# Substitutions in a nanobody against a Streptomyces response regulator

A tyrosine on a helix, with a second tyrosine one turn away, marks the site studied here. The target is an OmpR family response regulator from Streptomyces, and the binder is a 120-residue nanobody. All structures and binding outcomes below are computational predictions, with no assay behind them.

Target sequence: MLVVGDLALDEENRRARRGGVWIRLTATEFELLRFLMRNPGRVLSKAQILDRVWNYDVSRRVNLVEIYISYVRRKIDTGGEPLIHTRRGAGYVFKPGESVIPAFRSPKADEGPDTD

Starting nanobody: QVQLVESGGGLVQAGGSLRLSCAASGSIFIVLEMGWYRQAPGKQREVVATSTIEGTTDYADSVKGRFTISRDNDKNTVDLQMNNLKPEDTADYYCRAFIDSEDRPLRDYWGQGTQVTVSS

Here is the predicted structure of the unmutated complex.
Amino acid sequence: MLVVGDLALDEENRRARRGGVWIRLTATEFELLRFLMRNPGRVLSKAQILDRVWNYDVSRRVNLVEIYISYVRRKIDTGGEPLIHTRRGAGYVFKPGESVIPAFRSPKADEGPDTD
Amino acid sequence: QVQLVESGGGLVQAGGSLRLSCAASGSIFIVLEMGWYRQAPGKQREVVATSTIEGTTDYADSVKGRFTISRDNDKNTVDLQMNNLKPEDTADYYCRAFIDSEDRPLRDYWGQGTQVTVSS
């Protein structure tokens, strides 16, 4: 089990656990989440994520990183505070317990508190 | 198991129209891209038109203005409306889809193809 903050990742069964609730992941969602959790506190660029998670040729046709970040967020945020944070212009970071300064918030339907 | 099923091919006179349809079925999580490719005898397979889940479309120069790709994300179908058909459009037409399924990583799937013949 890979554990970062209150999220645990079962690498054999491609699922996560948070707050006593199991969360099923697709293979791609699992690889993305694992990469982020293996680099806690480190900002990972879209290019780093594309290179690690996807074949470069297929990634040219759609905005894969933004799409799958959104899917993973919707799945893991049901049990607590947001864990994946956007750093505009730089990428994404997995950082449990980050207290976001409440000066400016995006009222997004799926990730309201996650703004840079 | 994911499958792609094409329909709508046939014989048509030059200047005529055909509508091709492709449906993706099986244990599908999401279909990120769907499109049409074609292969004429003795030629390499070439892209005709593609459509992403985000709504971005792309067309080969030879079909722009004559062909229209449309996609139904709820049914996981893609259609190709082919108007003003020319003899050079004669080919086997193949559906391709870029799919994330419950049990498999993201990958491309291909249909078996449908023949389009345009007579002069």
């Amino acid at each position: 089990m890979l554990v970062v903050g209150d999220l645990a990742l079962d690498e054999e069964n491609r699922r996560a656990r948070r707050g006593g609730v199991w969360i099923r992941l697709t293979a791609t969602e699992f690889e993305l989440l694992r990469f982020l959790m293996r680099n806690p506190g480190r900002v990972l660029s879209k290019a780093q994520i594309l290179d690690r998670v996807w074949n470069y040729d297929v990634s040219r046709r759609v905005n894969l990183v933004e799409i799958y970040i959104s899917y993973v967020r919707r799945k893991i945020d049901t049990g607590g505070e947001p864990l994946i944070h956007t750093r505009r212009g730089a990428g994404y970071v997995f950082k449990p317990g980050e207290s976001v300064i409440p000066a400016f918030r995006s009222p997004k339907a799926d990730e309201g508190p996650d703004t840079d | 198991q994911v499958q792609l099923v094409e329909s709508g091919g046939g014989l048509v006179q030059a200047g005529g129209s055909l509508r091709l349809s492709c449906a993706a079925s099986g244990s599908i999580f999401i279909v990120l891209e769907m499109g049409w490719y074609r292969q004429a005898p003795g030629k390499q397979r070439e892209v005709v038109a593609t459509s992403t889940i985000e709504g971005t479309t792309d067309y080969a120069d030879s079909v722009k203005g004559r062909f229209t790709i449309s996609r139904d994300n709820d049914k996981n179908t893609v259609d190709l409306q082919m108007n003003n058909l020319k003899p050079e459009d004669t080919a086997d037409y193949y559906c391709r889809a870029f799919i994330d399924s419950e049990d498999r990583p993201l990958r491309d799937y291909w249909g078996q193809g449908t023949q389009v013949t345009v007579s002069s």

Numbering is sequential along each chain rather than by an antibody scheme. The two tyrosines are target Y68 and Y71, with nonpolar L64 and I67 nearby and polar T26 and T28 in another part of the site. The nanobody approaches with its three binding loops, CDR1, CDR2 and CDR3. Each trial alters the current lead, initially the starting design, and is compared with it.

## Trial 1: I30V and L106D

Binder I30 in CDR1 packs on target Y71, and binder L106 in CDR3 rests against target W54. Under I30V and L106D, predicted binding is worse. No reliable pose emerges, and the pair is dropped. Shortening one nonpolar side chain and charging the other may each weaken packing against an aromatic ring.

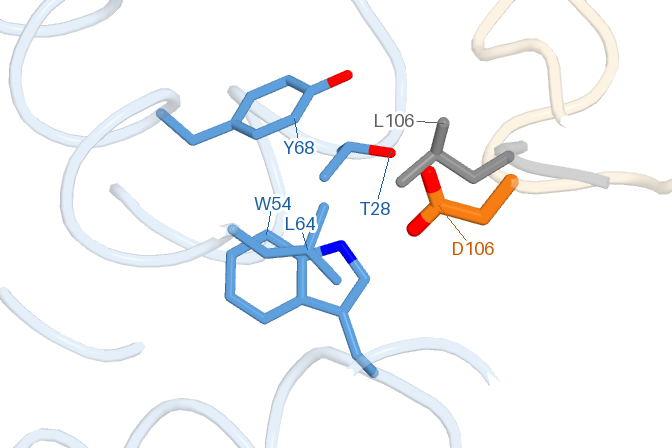
L106D laid onto the earlier pose near target T28, W54, L64 and Y68, with the old side chain gray, the new one orange and target residues blue. These views use one predicted model apiece and draw its polar contacts as dashes; some don't hold up in repeat predictions, and the text doesn't count them.

## Trial 2: F29L and F98Y

Binder F29 in CDR1 lies against target T26, while binder F98 in CDR3 grazes target V58 and L64. Introducing F29L and F98Y lowers predicted affinity, so neither is kept. The complex cannot be modelled with confidence. The added hydroxyl may suit its nonpolar neighbours poorly, but its effect cannot be separated from that of F29L.

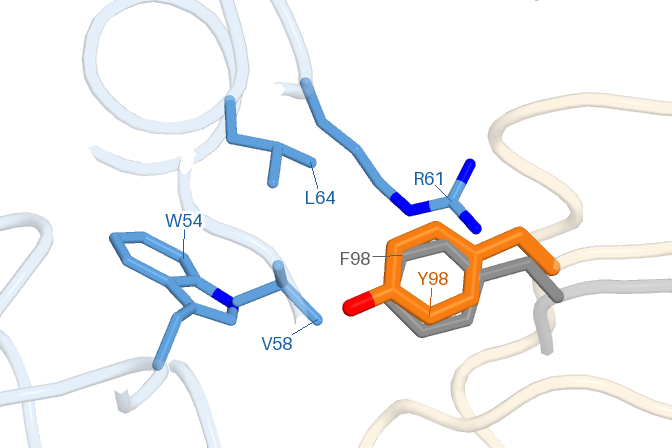
F98Y with target W54, V58, R61 and L64.

## Trial 3: E33W and P105W

Binder E33 in CDR1 brushes target R61, and binder P105 in CDR3 brushes target A27. According to the structural model, E33W with P105W decreases binding, and the lead stands. The variant has no dependable pose. Two bulky rings may crowd the interface, and E33W also removes a negative charge beside an arginine.

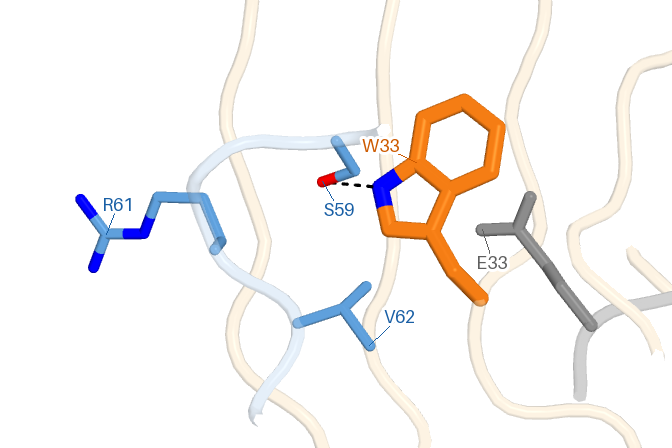
E33W with target S59, R61 and V62.

## Trial 4: E54R

Binder E54 in CDR2 packs against target I67. Under E54R, predicted binding is worse, and glutamate stays. The model finds no settled placement. A longer, oppositely charged side chain plausibly fits poorly here, although the original packing contact does not reveal whether size or charge matters more.

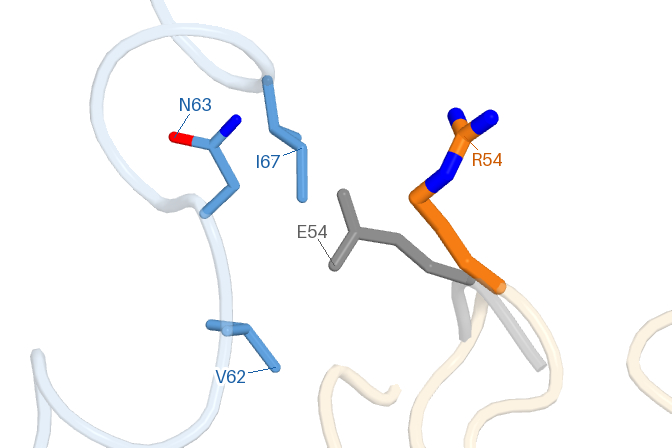
E54R laid onto the earlier pose near target V62, N63 and I67.

## Trial 5: I53L

Binder I53 in CDR2 makes only glancing contact with target I67. Introducing I53L lowers predicted affinity and is not retained. The pose becomes uncertain. Leucine matches isoleucine in size but branches farther from the backbone, so shape probably matters more than the faint contact suggests.

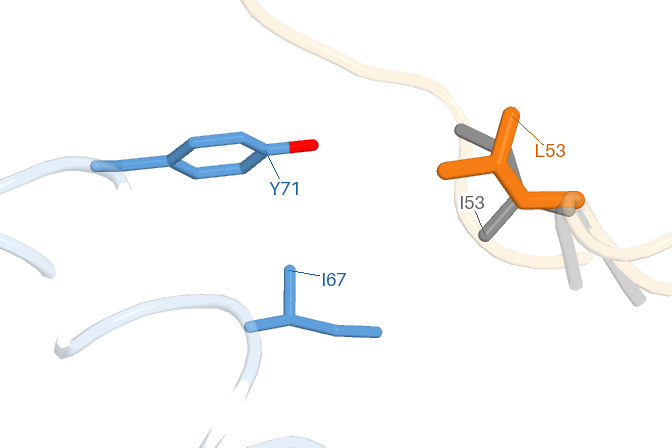
I53L with target I67 and Y71.

## Trial 6: F29N and F98E

Binder F29 contacts target T26, and binder F98 lightly meets target V58 and L64. According to the structural model, F29N with F98E decreases binding, and both are discarded. No trustworthy complex results. Two aromatic rings give way to polar groups, and a carboxylate beside valine and leucine may be costly to strip of water.

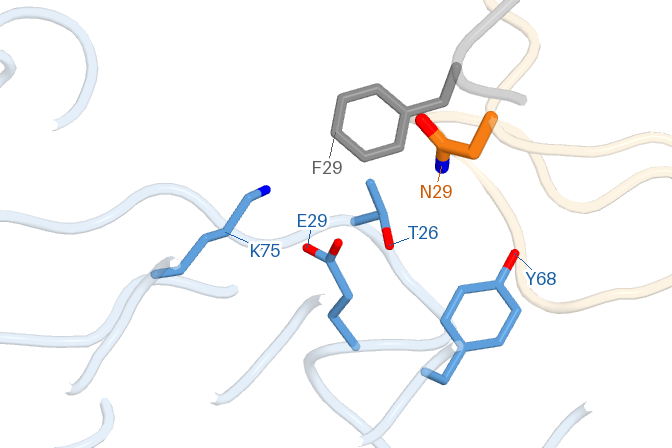
F29N with target T26, E29, Y68 and K75.

## Trial 7: F29D and R96W

Binder F29 packs on target T26, whereas binder R96 in CDR3 has no lasting target contact. Under F29D and R96W, predicted binding is about the same, and the lead is unchanged. Binder D29 still meets target T26, binder W96 skims target R61, and binder I30 gains target Y68. A ring at position 29 thus seems dispensable in this pairing, though one substitution could be offsetting the other.

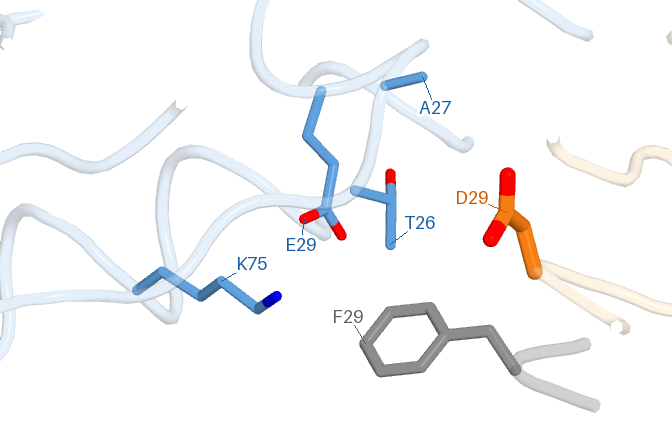
F29D with target T26, A27, E29 and K75.

## Trial 8: F29H and D108Q

Binder F29 sits against target T26, and binder D108 in CDR3 has no steady partner on the target. Introducing F29H and D108Q lowers predicted affinity, so the pair is set aside. The binder cannot be placed reliably. The contacts do not explain why this pair fares worse than the one containing aspartate at position 29.

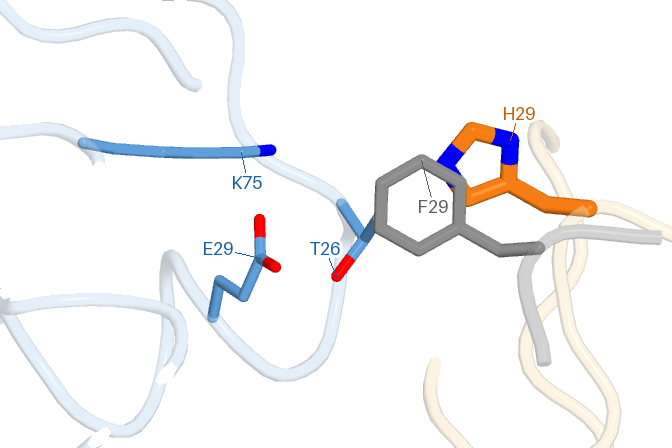
F29H with target T26, E29 and K75.

## Trial 9: I30P

Binder I30 packs on the ring of target Y71. According to the structural model, I30P decreases binding, and isoleucine remains. No confident pose is obtained. Proline offers less reach and restricts the CDR1 backbone. Together with the valine variant, this suggests that the position needs isoleucine's full length.

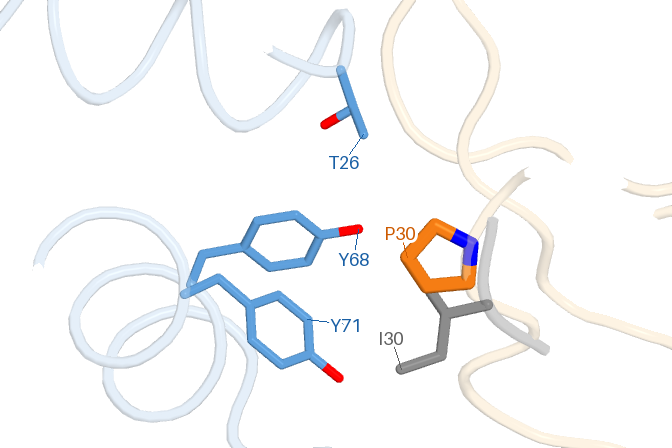
I30P with target T26, Y68 and Y71.

## Trial 10: D58N and R104I

Neither binder D58 in CDR2 nor binder R104 in CDR3 touches the target consistently. Under D58N and R104I, predicted binding is better, and the variant becomes the current lead.

The new side chains also lack steady contacts. Elsewhere, binder F98 packs on target R61, binder D100 trades a hydrogen bond with target T26 for one with T28, and binder E102 loses its salt bridge to target R24. The benefit appears indirect, perhaps through loop conformation, and cannot be assigned to either substitution.

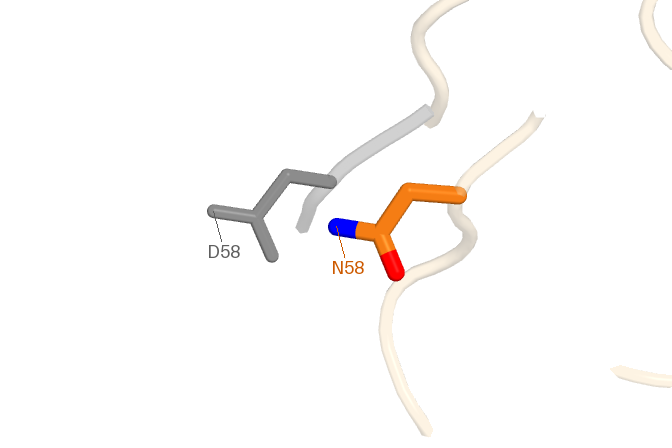
D58N, with no target residue close enough to be drawn.

## Trial 11: L32I

Binder L32 in CDR1 packs on target V62, I67 and Y68. Introducing L32I greatly raises predicted affinity, and this variant becomes the current lead.

The pose shifts, placing binder I32 against target L64 and Y68. Binder I28 gains target R24 and T26, and binder I30 also reaches T26. Binder F29, F98 and L106 lose their packing on target T26, R61 and W54, respectively. Because size and hydrophobicity are unchanged, branching next to the backbone probably lets CDR1 seat more closely.

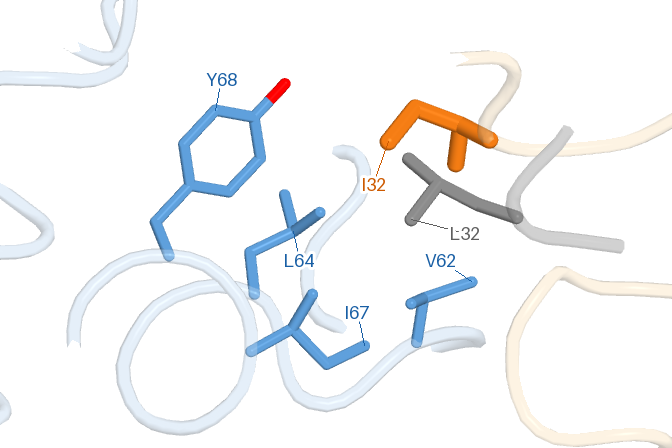
L32I with target V62, L64, I67 and Y68.

## Trial 12: S101V and P105Q

In CDR3, binder S101 forms a backbone-to-backbone hydrogen bond with target A27, and binder P105 packs on the same alanine. According to the structural model, S101V with P105Q sharply decreases binding, and neither is kept.

Binder Q105 retains the packing, but V101 loses steady contact and the backbone bond passes to binder E102. Binder I28 and I30 lose their new contacts with target R24 and T26, while binder F29 returns to T26. A rearranged CDR3 may be unseating CDR1.

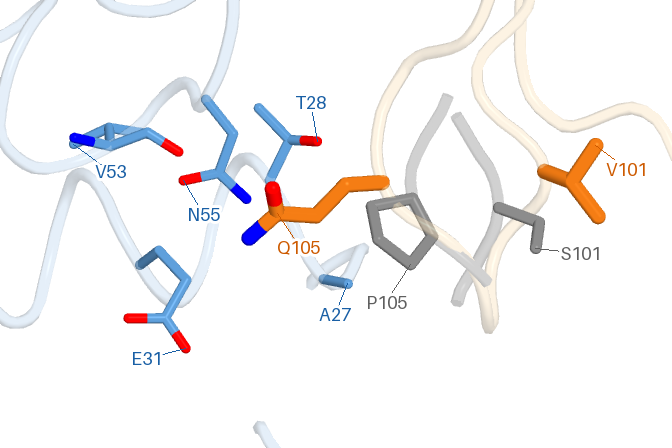
S101V and P105Q with target A27, T28, E31, V53 and N55.

## Trial 13: D100V and I104V

Binder D100 in CDR3 now hydrogen bonds to target T26, T28 and Y68 and to the T28 backbone. Binder I104 only skirts target A27. Under D100V and I104V, predicted binding is much worse, and the lead stands. No credible pose remains. Valine's side chain cannot accept hydrogen bonds, so losing the aspartate is the likelier cause, although it is not tested alone.

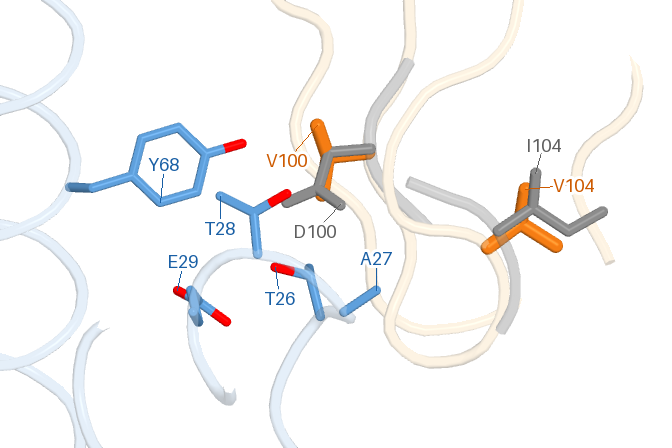
D100V and I104V laid onto the earlier pose near target T26, A27, T28, E29 and Y68.

## Trial 14: I32L and F98Y

Binder I32 packs on target L64 and Y68, and binder F98 now lies against target Y56 and V58. Introducing I32L and F98Y greatly lowers predicted affinity, and both are dropped. The placement is unreliable. Reversing the substitution from trial 11 could account for much of the loss, though F98Y, also present in trial 2, may contribute.

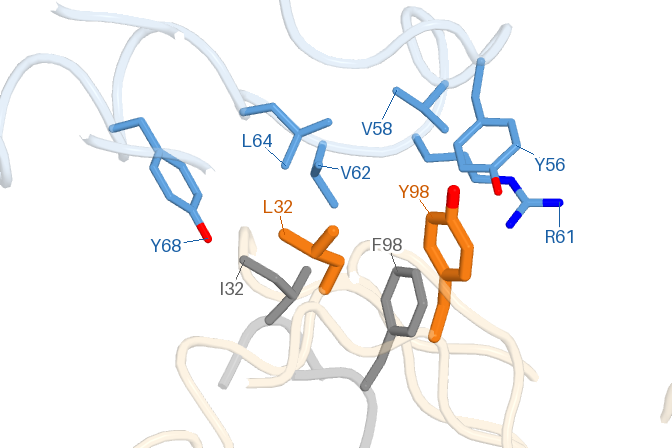
I32L and F98Y with target Y56, V58, R61, V62, L64 and Y68.

## Trial 15: E54L and D100E

Binder E54 packs on target V62, N63 and I67 and hydrogen bonds to the N63 backbone. Binder D100 bonds to target T26, T28 and Y68. According to the structural model, E54L with D100E strongly decreases binding, so the lead is retained.

Binder L54 keeps only target I67. Binder E100 preserves the hydrogen bonds but packs only on target T26. The pose shifts, and binder I28 and I30 again lose their hold around target R24 and T26. The missing CDR2 hydrogen bond, the longer acid or both may displace the binder.

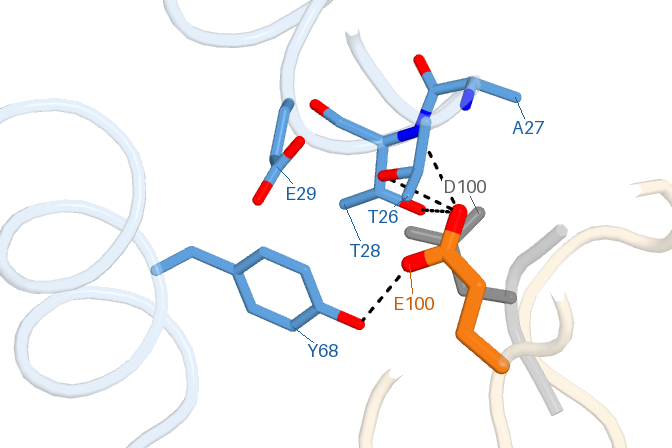
D100E with target T26, A27, T28, E29 and Y68.

## Trial 16: D103T and I104K

In CDR3, binder D103 has no persistent contact, and binder I104 grazes target A27. Under D103T and I104K, predicted binding is better, and the variant becomes the current lead.

Both new residues only brush target A27. Binder L106 gains packing on target V58, while binder F98 loses target Y56. The loop becomes more positive and may settle differently, but these small contact changes do not establish a cause.

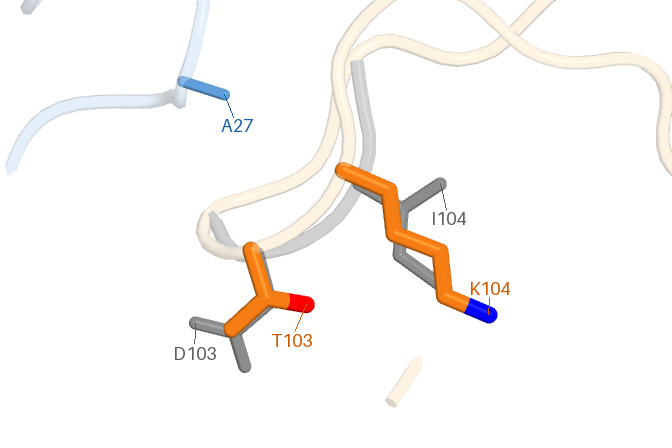
D103T and I104K with target A27.

## Trial 17: F29H

Binder F29 now has only marginal contact with target T26. Introducing F29H greatly lowers predicted affinity, and phenylalanine stays. The model gives no firm pose. So light a contact does not explain the loss. An effect on CDR1 shape is possible, but trial 7 argues against polarity alone as the cause.

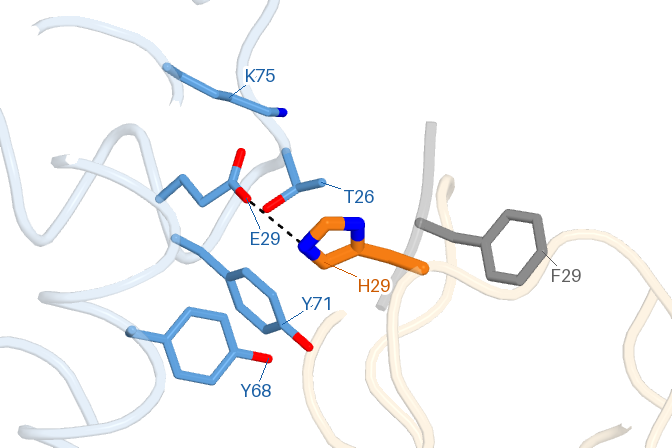
F29H with target T26, E29, Y68, Y71 and K75.

## Trial 18: I53F and L106I

Binder I53 now packs on target Y71, and binder L106 on target V58. According to the structural model, I53F with L106I greatly decreases binding, and neither is carried forward.

Binder F53 only grazes target Y71, and binder I106 makes faint contacts with target T28, W54, V58 and Y68. Binder T52 and E54 lose target V62, and E54 loses its bond to the target N63 backbone. The larger ring may lift CDR2 away, although L106I could share responsibility.

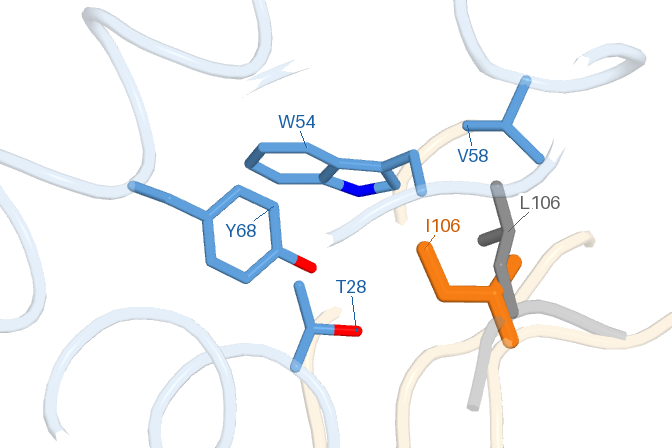
L106I with target T28, W54, V58 and Y68.

## The final design

The best design is the lead from trial 16, which carries L32I, D58N, D103T and R104K relative to the start. Its predicted binding is far better than that of the starting nanobody, and its interface is modelled with confidence.

Final nanobody: QVQLVESGGGLVQAGGSLRLSCAASGSIFIVIEMGWYRQAPGKQREVVATSTIEGTTNYADSVKGRFTISRDNDKNTVDLQMNNLKPEDTADYYCRAFIDSETKPLRDYWGQGTQVTVSS

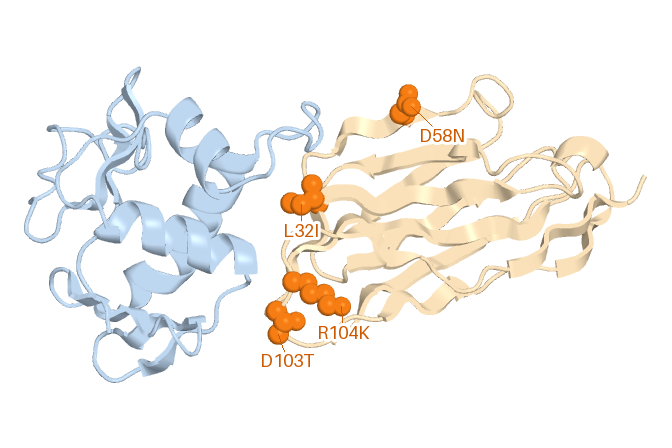
The final complex, with the target pale blue, the binder pale orange and side chains that differ from the start as orange spheres.

## What the predictions favor

Against the target's nonpolar surface, the predictions favor precisely shaped isoleucines. Binder I32 packs on target V62, L64 and Y68, binder I30 on target T26, E29, Y68 and Y71, and binder I53 on target Y71. Binder I28 extends this packing to target R24 and T26, and binder L106 covers target V58.

The polar contacts favor acids. Binder D100 supplies a short carboxylate to target T26, T28 and Y68, and binder E54 reaches the target N63 backbone. Binder E33 and E102 form salt bridges with target R61 and R24, respectively, while binder S101 and P105 hold CDR3 against target A27. Binder positions 58, 103 and 104 accept change with little direct contact.

Substitutions to avoid on single-change evidence are histidine at binder position 29, proline at 30, leucine at 32 or 53, and arginine at 54. Paired trials also caution against replacing binder D100 or F98, or altering S101 and P105 together. Even exchanging leucine and isoleucine can substantially change predicted binding at this site.